# A nanobody against a plasmid killer protein, mutant by mutant

Our target is the plasmid maintenance system killer protein. The site is a helical face near its N-terminus, together with a neighbouring strand.

Here is the target: MEKLAKRKLTMLHLAKNIDYLRTPPGNCLEALSGNRLAQYSIRVNKQYRICFRWIKGNAFDVEIVDYHR

And here is our starting nanobody: DVQLVESGGGLVQPGGSLRLSCAASGFTFGFDSMGWFRQAPGKEREFIGAIDDDDGIFYYADSEQGRFTISRDNSKNTLYLQMNSLRPEDTAVYYCAKIIIRIGRRLRVKFYVYWGQGTLVTVSS

In silico complex, binder last:
Amino acid sequence: MEKLAKRKLTMLHLAKNIDYLRTPPGNCLEALSGNRLAQYSIRVNKQYRICFRWIKGNAFDVEIVDYHR
Amino acid sequence: DVQLVESGGGLVQPGGSLRLSCAASGFTFGFDSMGWFRQAPGKEREFIGAIDDDDGIFYYADSEQGRFTISRDNSKNTLYLQMNSLRPEDTAVYYCAKIIIRIGRRLRVKFYVYWGQGTLVTVSS
Repeated sequence: MEKLAKRKLTMLHLAKNIDYLRTPPGNCLEALSGNRLAQYSIRVNKQYRICFRWIKGNAFDVEIVDYHR
Repeated sequence: DVQLVESGGGLVQPGGSLRLSCAASGFTFGFDSMGWFRQAPGKEREFIGAIDDDDGIFYYADSEQGRFTISRDNSKNTLYLQMNSLRPEDTAVYYCAKIIIRIGRRLRVKFYVYWGQGTLVTVSS
């Protein structure tokens, strides 16, 4: 998990805009709702996602979140 | 502490080639990558490409794909940028950066970026 998370985090940090994160499709880029309104997530594996806000071309408040299926 | 020293810049003719070096040293914690950036006069710093510390997987900006090649010598902790088919618009100060990712309490993620002082590349007749 740690290696894959690192790669996803690096891609997140270097992305020019949010649409770059739609590729590869396995990222499963998703706009969140409820208590995470205005946040997005990308998938790390079956259990973990990376959640973040996207402001002026940058990711903020980045965290790894446990998403049990 | 992390220190980055770029070298290899200079004056080169259009169509020419240069190889830049970035020697990294110092004490780091967490996960990291190294990358190349550039800044032309009056422009924002632009990402060129990076390499993941562990697996050597490259990530390149689209605009420079094919002319620039990043490589690394792990034994020397040195990152290289091979630049071919140089054009006047490639004139810029080129910076090496070390990107450190720290995953802290509650799985909050912090990014730390360390920059070298830069090396000037001038492409002109």

Every structure and outcome that follows is a computational prediction, untested at the bench. Numbering runs sequentially along each chain, not by an antibody scheme.

At the outset, the binder's CDR1 and CDR2 meet the basic end of the target helix, around Lys3, Lys6 and Arg7. CDR3 covers target Leu9 and His13 and follows the stretch from Val62 to Ile64. We compare each binder mutant with the best design so far, the parent sequence.

## 1. Asp32→Phe

We begin in CDR1 with Asp32→Phe, and predicted binding is reduced. The aspartate's backbone hydrogen-bonds to target Lys6, whereas the mutant cannot be placed reliably. A bulky ring may disturb the loop that presents this backbone.

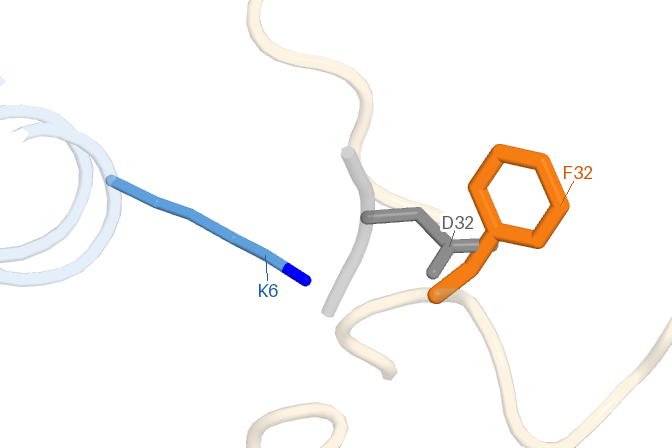
Asp32→Phe, laid onto the parent's pose, with the old side chain gray, the new one orange and target Lys6 blue. Each close-up shows one of several predicted models, with close polar atoms joined by dashes; only those that persist from model to model count as bonds in the text.

## 2. Val109→Ile

In CDR3, Val109→Ile reduces predicted binding. Valine nestles against target Leu9, Val62, Glu63 and Ile64, pairing backbones with Val62. Isoleucine adds just one carbon, yet the pose becomes uncertain, which suggests there is little room to spare.

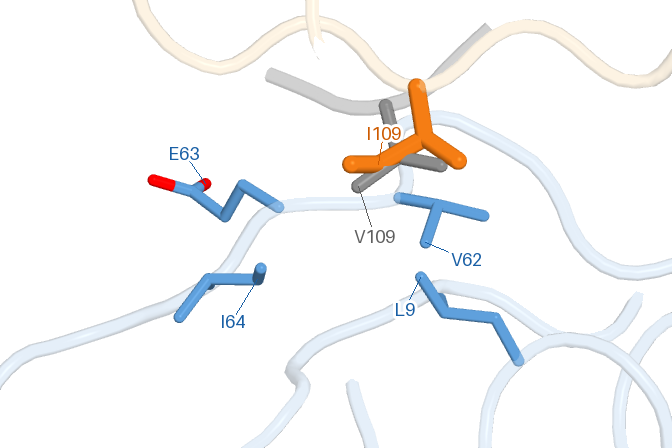
Val109→Ile beside target Leu9, Val62, Glu63 and Ile64.

## 3. Asp55→Tyr

With Asp55→Tyr in CDR2, predicted binding is improved. Aspartate forms salt bridges with target Lys3 and Arg7, while tyrosine finds no lasting partner in this model, so the contacts don't explain the gain. This mutant becomes the parent sequence.

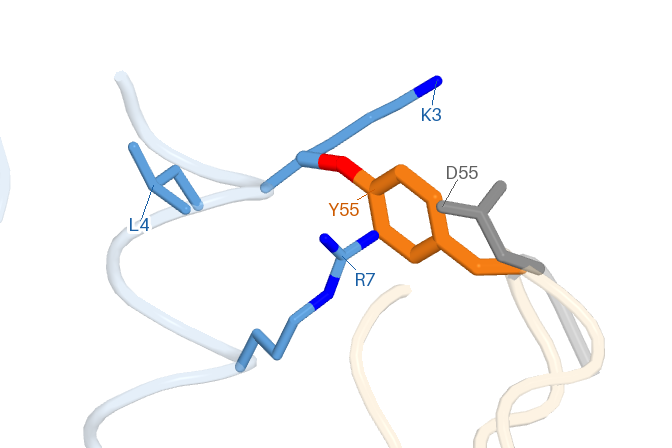
Asp55→Tyr with target Lys3, Leu4 and Arg7.

## 4. Leu107→Ile

Next comes Leu107→Ile, and predicted binding is sharply reduced. This CDR3 leucine rests against target Ile64, and their backbones share a hydrogen bond. The mutant has no dependable pose. The two side chains are isomers, so the likely trouble is shape: isoleucine branches right beside the backbone.

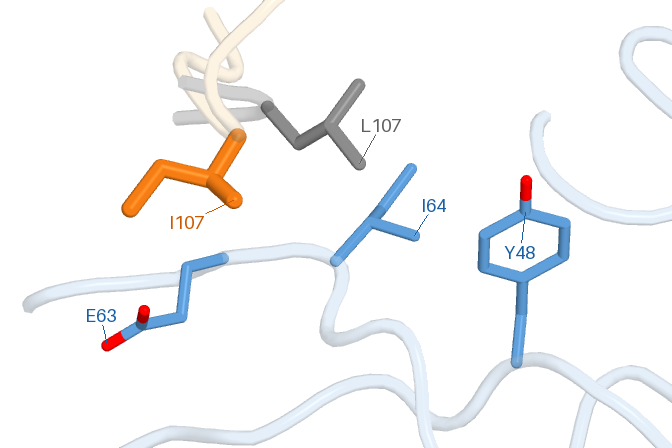
Leu107→Ile near target Tyr48, Glu63 and Ile64.

## 5. Phe31→Tyr

Phe31→Tyr leaves predicted binding essentially unchanged. Either CDR1 ring lies against target Lys6, so the hydroxyl seems to add little. Binder Asp52 gains a salt bridge to target Arg7, and binder Asp54 meets target Lys3, without clear benefit. We keep phenylalanine.

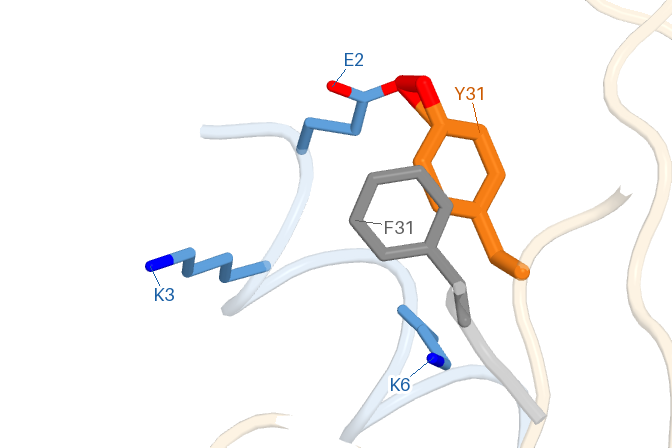
Phe31→Tyr with target Glu2, Lys3 and Lys6.

## 6. Tyr55→Phe

After Tyr55→Phe, predicted binding is about the same. Neither ring holds a steady contact, although binder Asp54 now touches target Lys3. The hydroxyl appears dispensable, but the parent sequence retains tyrosine.

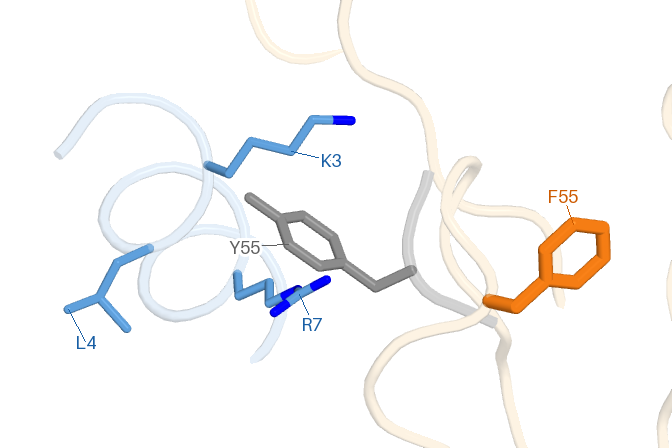
Tyr55→Phe alongside target Lys3, Leu4 and Arg7.

## 7. Asp32→Ser + Gly104→Asp

Together, Asp32→Ser + Gly104→Asp improve predicted binding. In the current parent sequence, Asp32 no longer holds target Lys6; serine restores that backbone hydrogen bond, and binder Asp52 and Tyr55 also settle against the lysine. Position 104, in CDR3, has no persistent target contact before or after. We cannot divide the credit, and both mutations go forward.

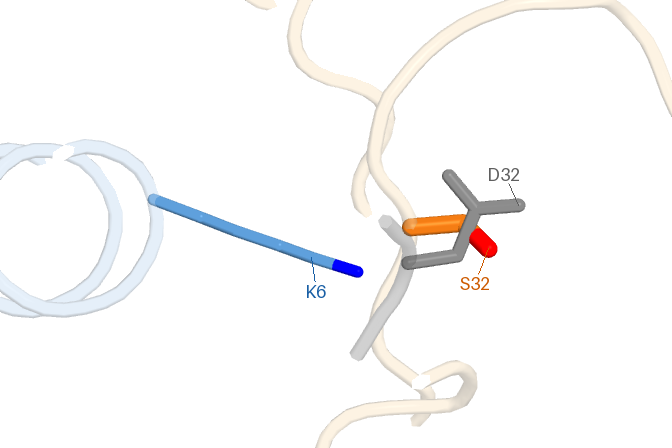
Asp32→Ser next to target Lys6.

## 8. Ile103→Thr

Ile103→Thr, in CDR3, gives reduced predicted binding. Isoleucine covers target Leu9 and Ile64, while threonine only grazes Ile64. The smaller, more polar side chain probably leaves this hydrophobic patch partly exposed.

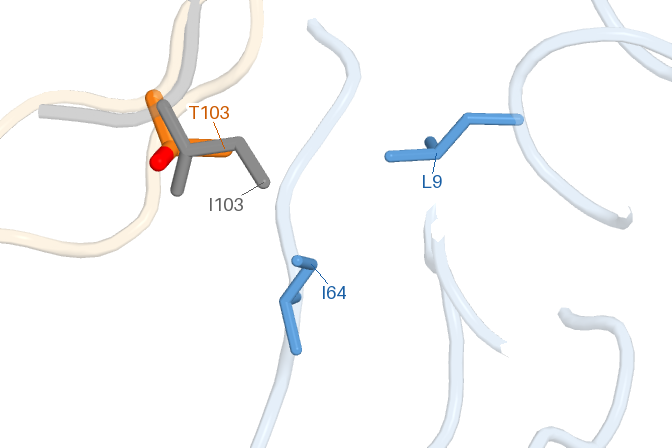
Ile103→Thr with target Leu9 and Ile64.

## 9. Ile103→Glu

At the same position, Ile103→Glu greatly reduces predicted binding. Where isoleucine sits on target Leu9 and Ile64, we now get no trustworthy pose. Burying a charge against nonpolar residues is costly, which could explain why glutamate fares worse than threonine.

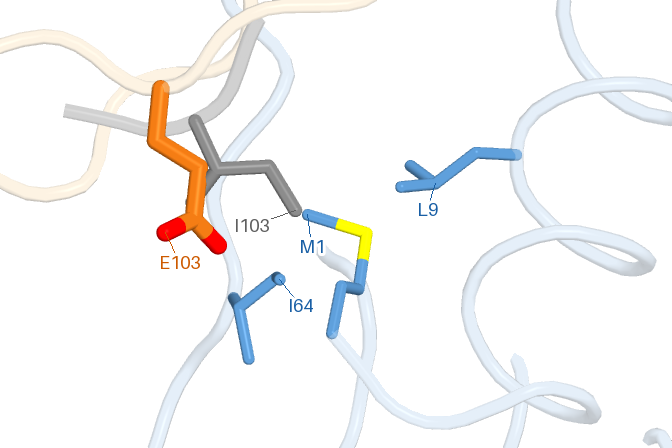
Ile103→Glu near target Met1, Leu9 and Ile64.

## 10. Phe31→Asn

Back in CDR1 with Phe31→Asn, predicted binding is reduced. The ring's contact with target Lys6 disappears, the binder shifts, and its Ser32 and Asp52 also release that lysine. New contacts, including a hydrogen bond from binder Ser33 to target Thr10, do not compensate. Since tyrosine is tolerated here, the ring seems to be what matters.

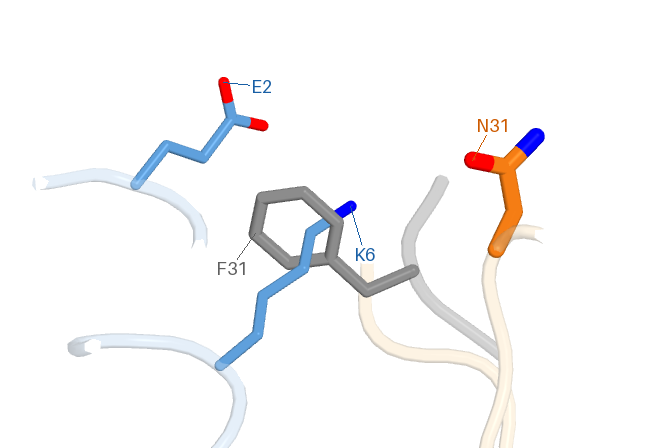
Phe31→Asn beside target Glu2 and Lys6.

## 11. Leu107→His + Phe111→Leu

For Leu107→His + Phe111→Leu, predicted binding is severely reduced. In the parent sequence, Leu107 holds target Ile64, and Phe111 spans target Leu9, His13 and Val62. The mutant's placement is uncertain. One mutation adds polarity and the other removes a ring, and either or both could be responsible.

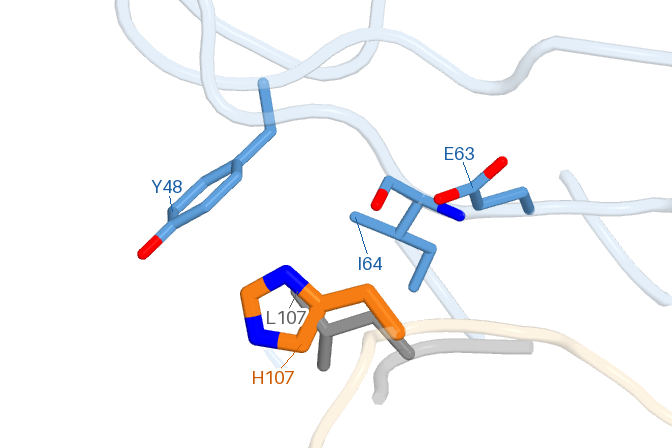
Leu107→His with target Tyr48, Glu63 and Ile64.

## 12. Tyr59→Thr

Tyr59→Thr in CDR2 brings a large reduction in predicted binding. Tyrosine lies along the target helix, across Arg7, Thr10, Met11 and Leu14, and threonine keeps none of those contacts. Plausibly, the cost comes from losing that packing with nothing gained elsewhere.

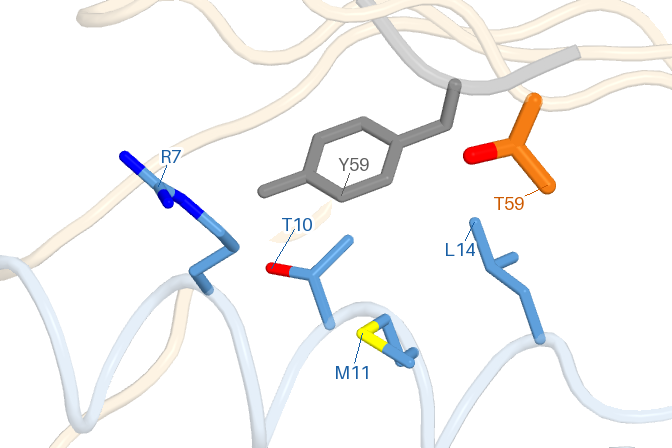
Tyr59→Thr alongside target Arg7, Thr10, Met11 and Leu14.

## 13. Ser33→Met

With Ser33→Met in CDR1, we see reduced predicted binding. Serine only brushes target Thr10, and methionine meets it more fully. But binder Asp52, Tyr59 and Ile101 lose their packing against target Lys6, Met11 and Thr10, respectively. The longer side chain may crowd its neighbours.

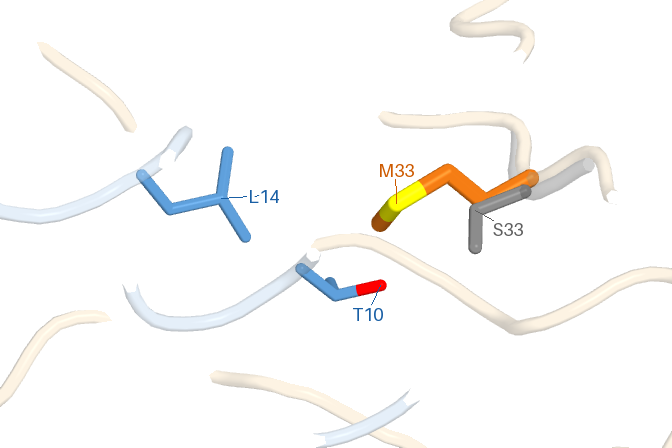
Ser33→Met near target Thr10 and Leu14.

## 14. Val113→Asp

Val113→Asp in CDR3 improves predicted binding. Valine scarcely reaches target His13, whereas aspartate both rests against it and hydrogen-bonds to it. A carboxylate can accept a hydrogen bond from the histidine ring, a likely source of the gain. Asp113 joins the parent sequence.

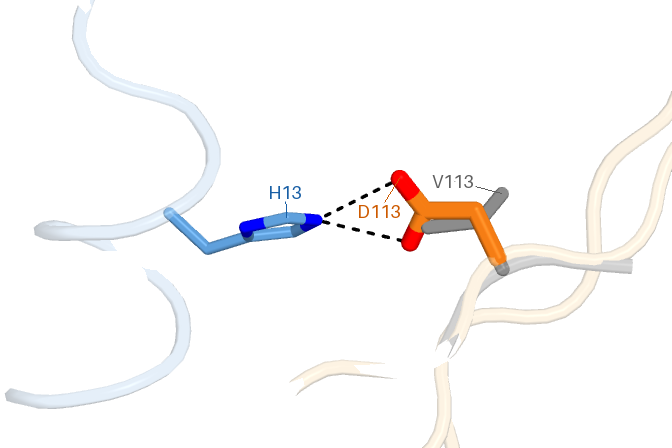
Val113→Asp beside target His13.

## 15. Val109→Tyr

When the mutation is Val109→Tyr, predicted binding is strongly reduced. Tyrosine still touches target Leu9 and Val62, but loses target Ile64 and the backbone bond to Val62. The binder shifts, rearranging its contacts along the helix. As with isoleucine, extra bulk seems a poor fit.

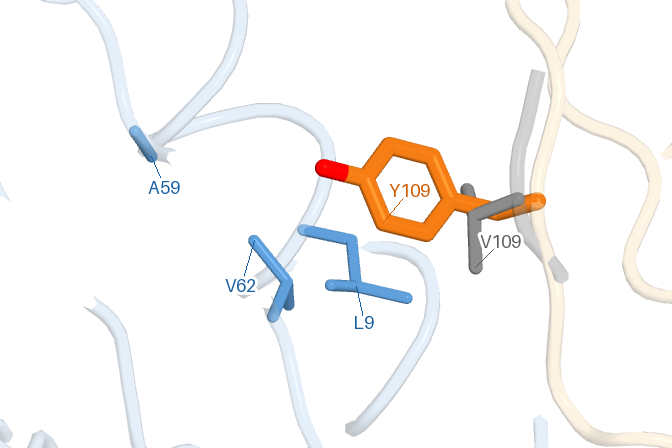
Val109→Tyr with target Leu9, Ala59 and Val62, the parent laid onto the mutant's pose.

## 16. Tyr59→Arg

Tyr59→Arg leaves predicted binding roughly unchanged. Like threonine, arginine gives up tyrosine's helix contacts. Here, though, binder Phe58 and Tyr60 pick up target Leu14, and binder Asp54 reaches target Lys3, while binder Tyr55 and Ile57 lose contacts at the basic end. The gains may offset the losses. Tyrosine stays.

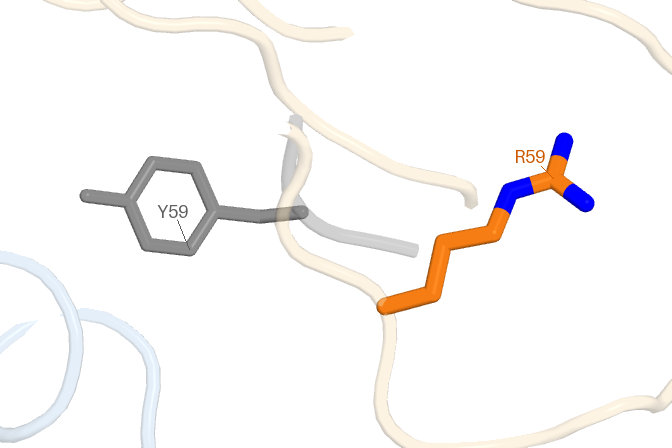
Tyr59→Arg, the parent laid onto the mutant's pose, with no target residue near enough to draw.

## What this target asks of a binder

The best design carries Asp32→Ser + Asp55→Tyr + Gly104→Asp + Val113→Asp. Its predicted binding is greatly improved over the start, and its interface is modelled with confidence.

Here is its sequence: DVQLVESGGGLVQPGGSLRLSCAASGFTFGFSSMGWFRQAPGKEREFIGAIDDDYGIFYYADSEQGRFTISRDNSKNTLYLQMNSLRPEDTAVYYCAKIIIRIDRRLRVKFYDYWGQGTLVTVSS

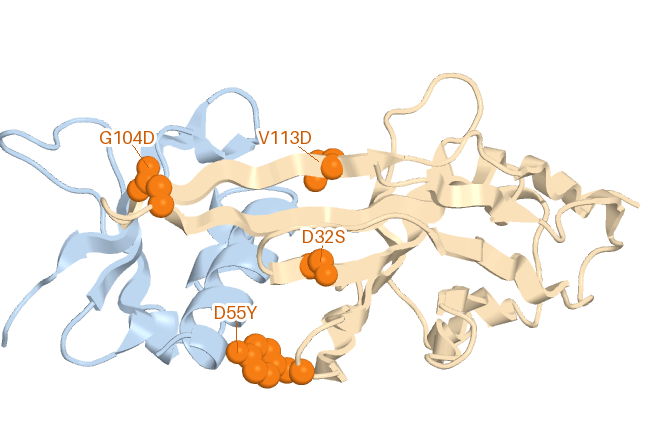
The final complex, with the target pale blue, the binder pale orange and side chains that differ from the start as orange spheres.

So what do the predictions favor? First, a closely fitted hydrophobic CDR3. Binder Ile103, Leu107, Val109 and Phe111 cover target Leu9, Val62 and Ile64, with positions 107 and 109 also pairing backbone to backbone. Nearby, binder Asp113 gives target His13 a polar partner.

Second, they favor surrounding target Lys6, using an aromatic ring at binder position 31, the backbone of Ser32 (tested only alongside Asp104), and salt bridges from Asp52 and Asp54. Yet more acid is not always better: at binder position 55 an aromatic ring is preferred, and the final tyrosine lies against target Lys3 and Lys6. Further along the helix, binder Tyr59 supplies broad packing, though arginine is tolerated with rearranged contacts.

Finally, the predictions steer us away from polarity or charge at binder position 103, isoleucine at 107, and side chains larger than valine at 109. They also disfavor bulk at 32 or 33, and short polar replacements for the rings at 31 and 59.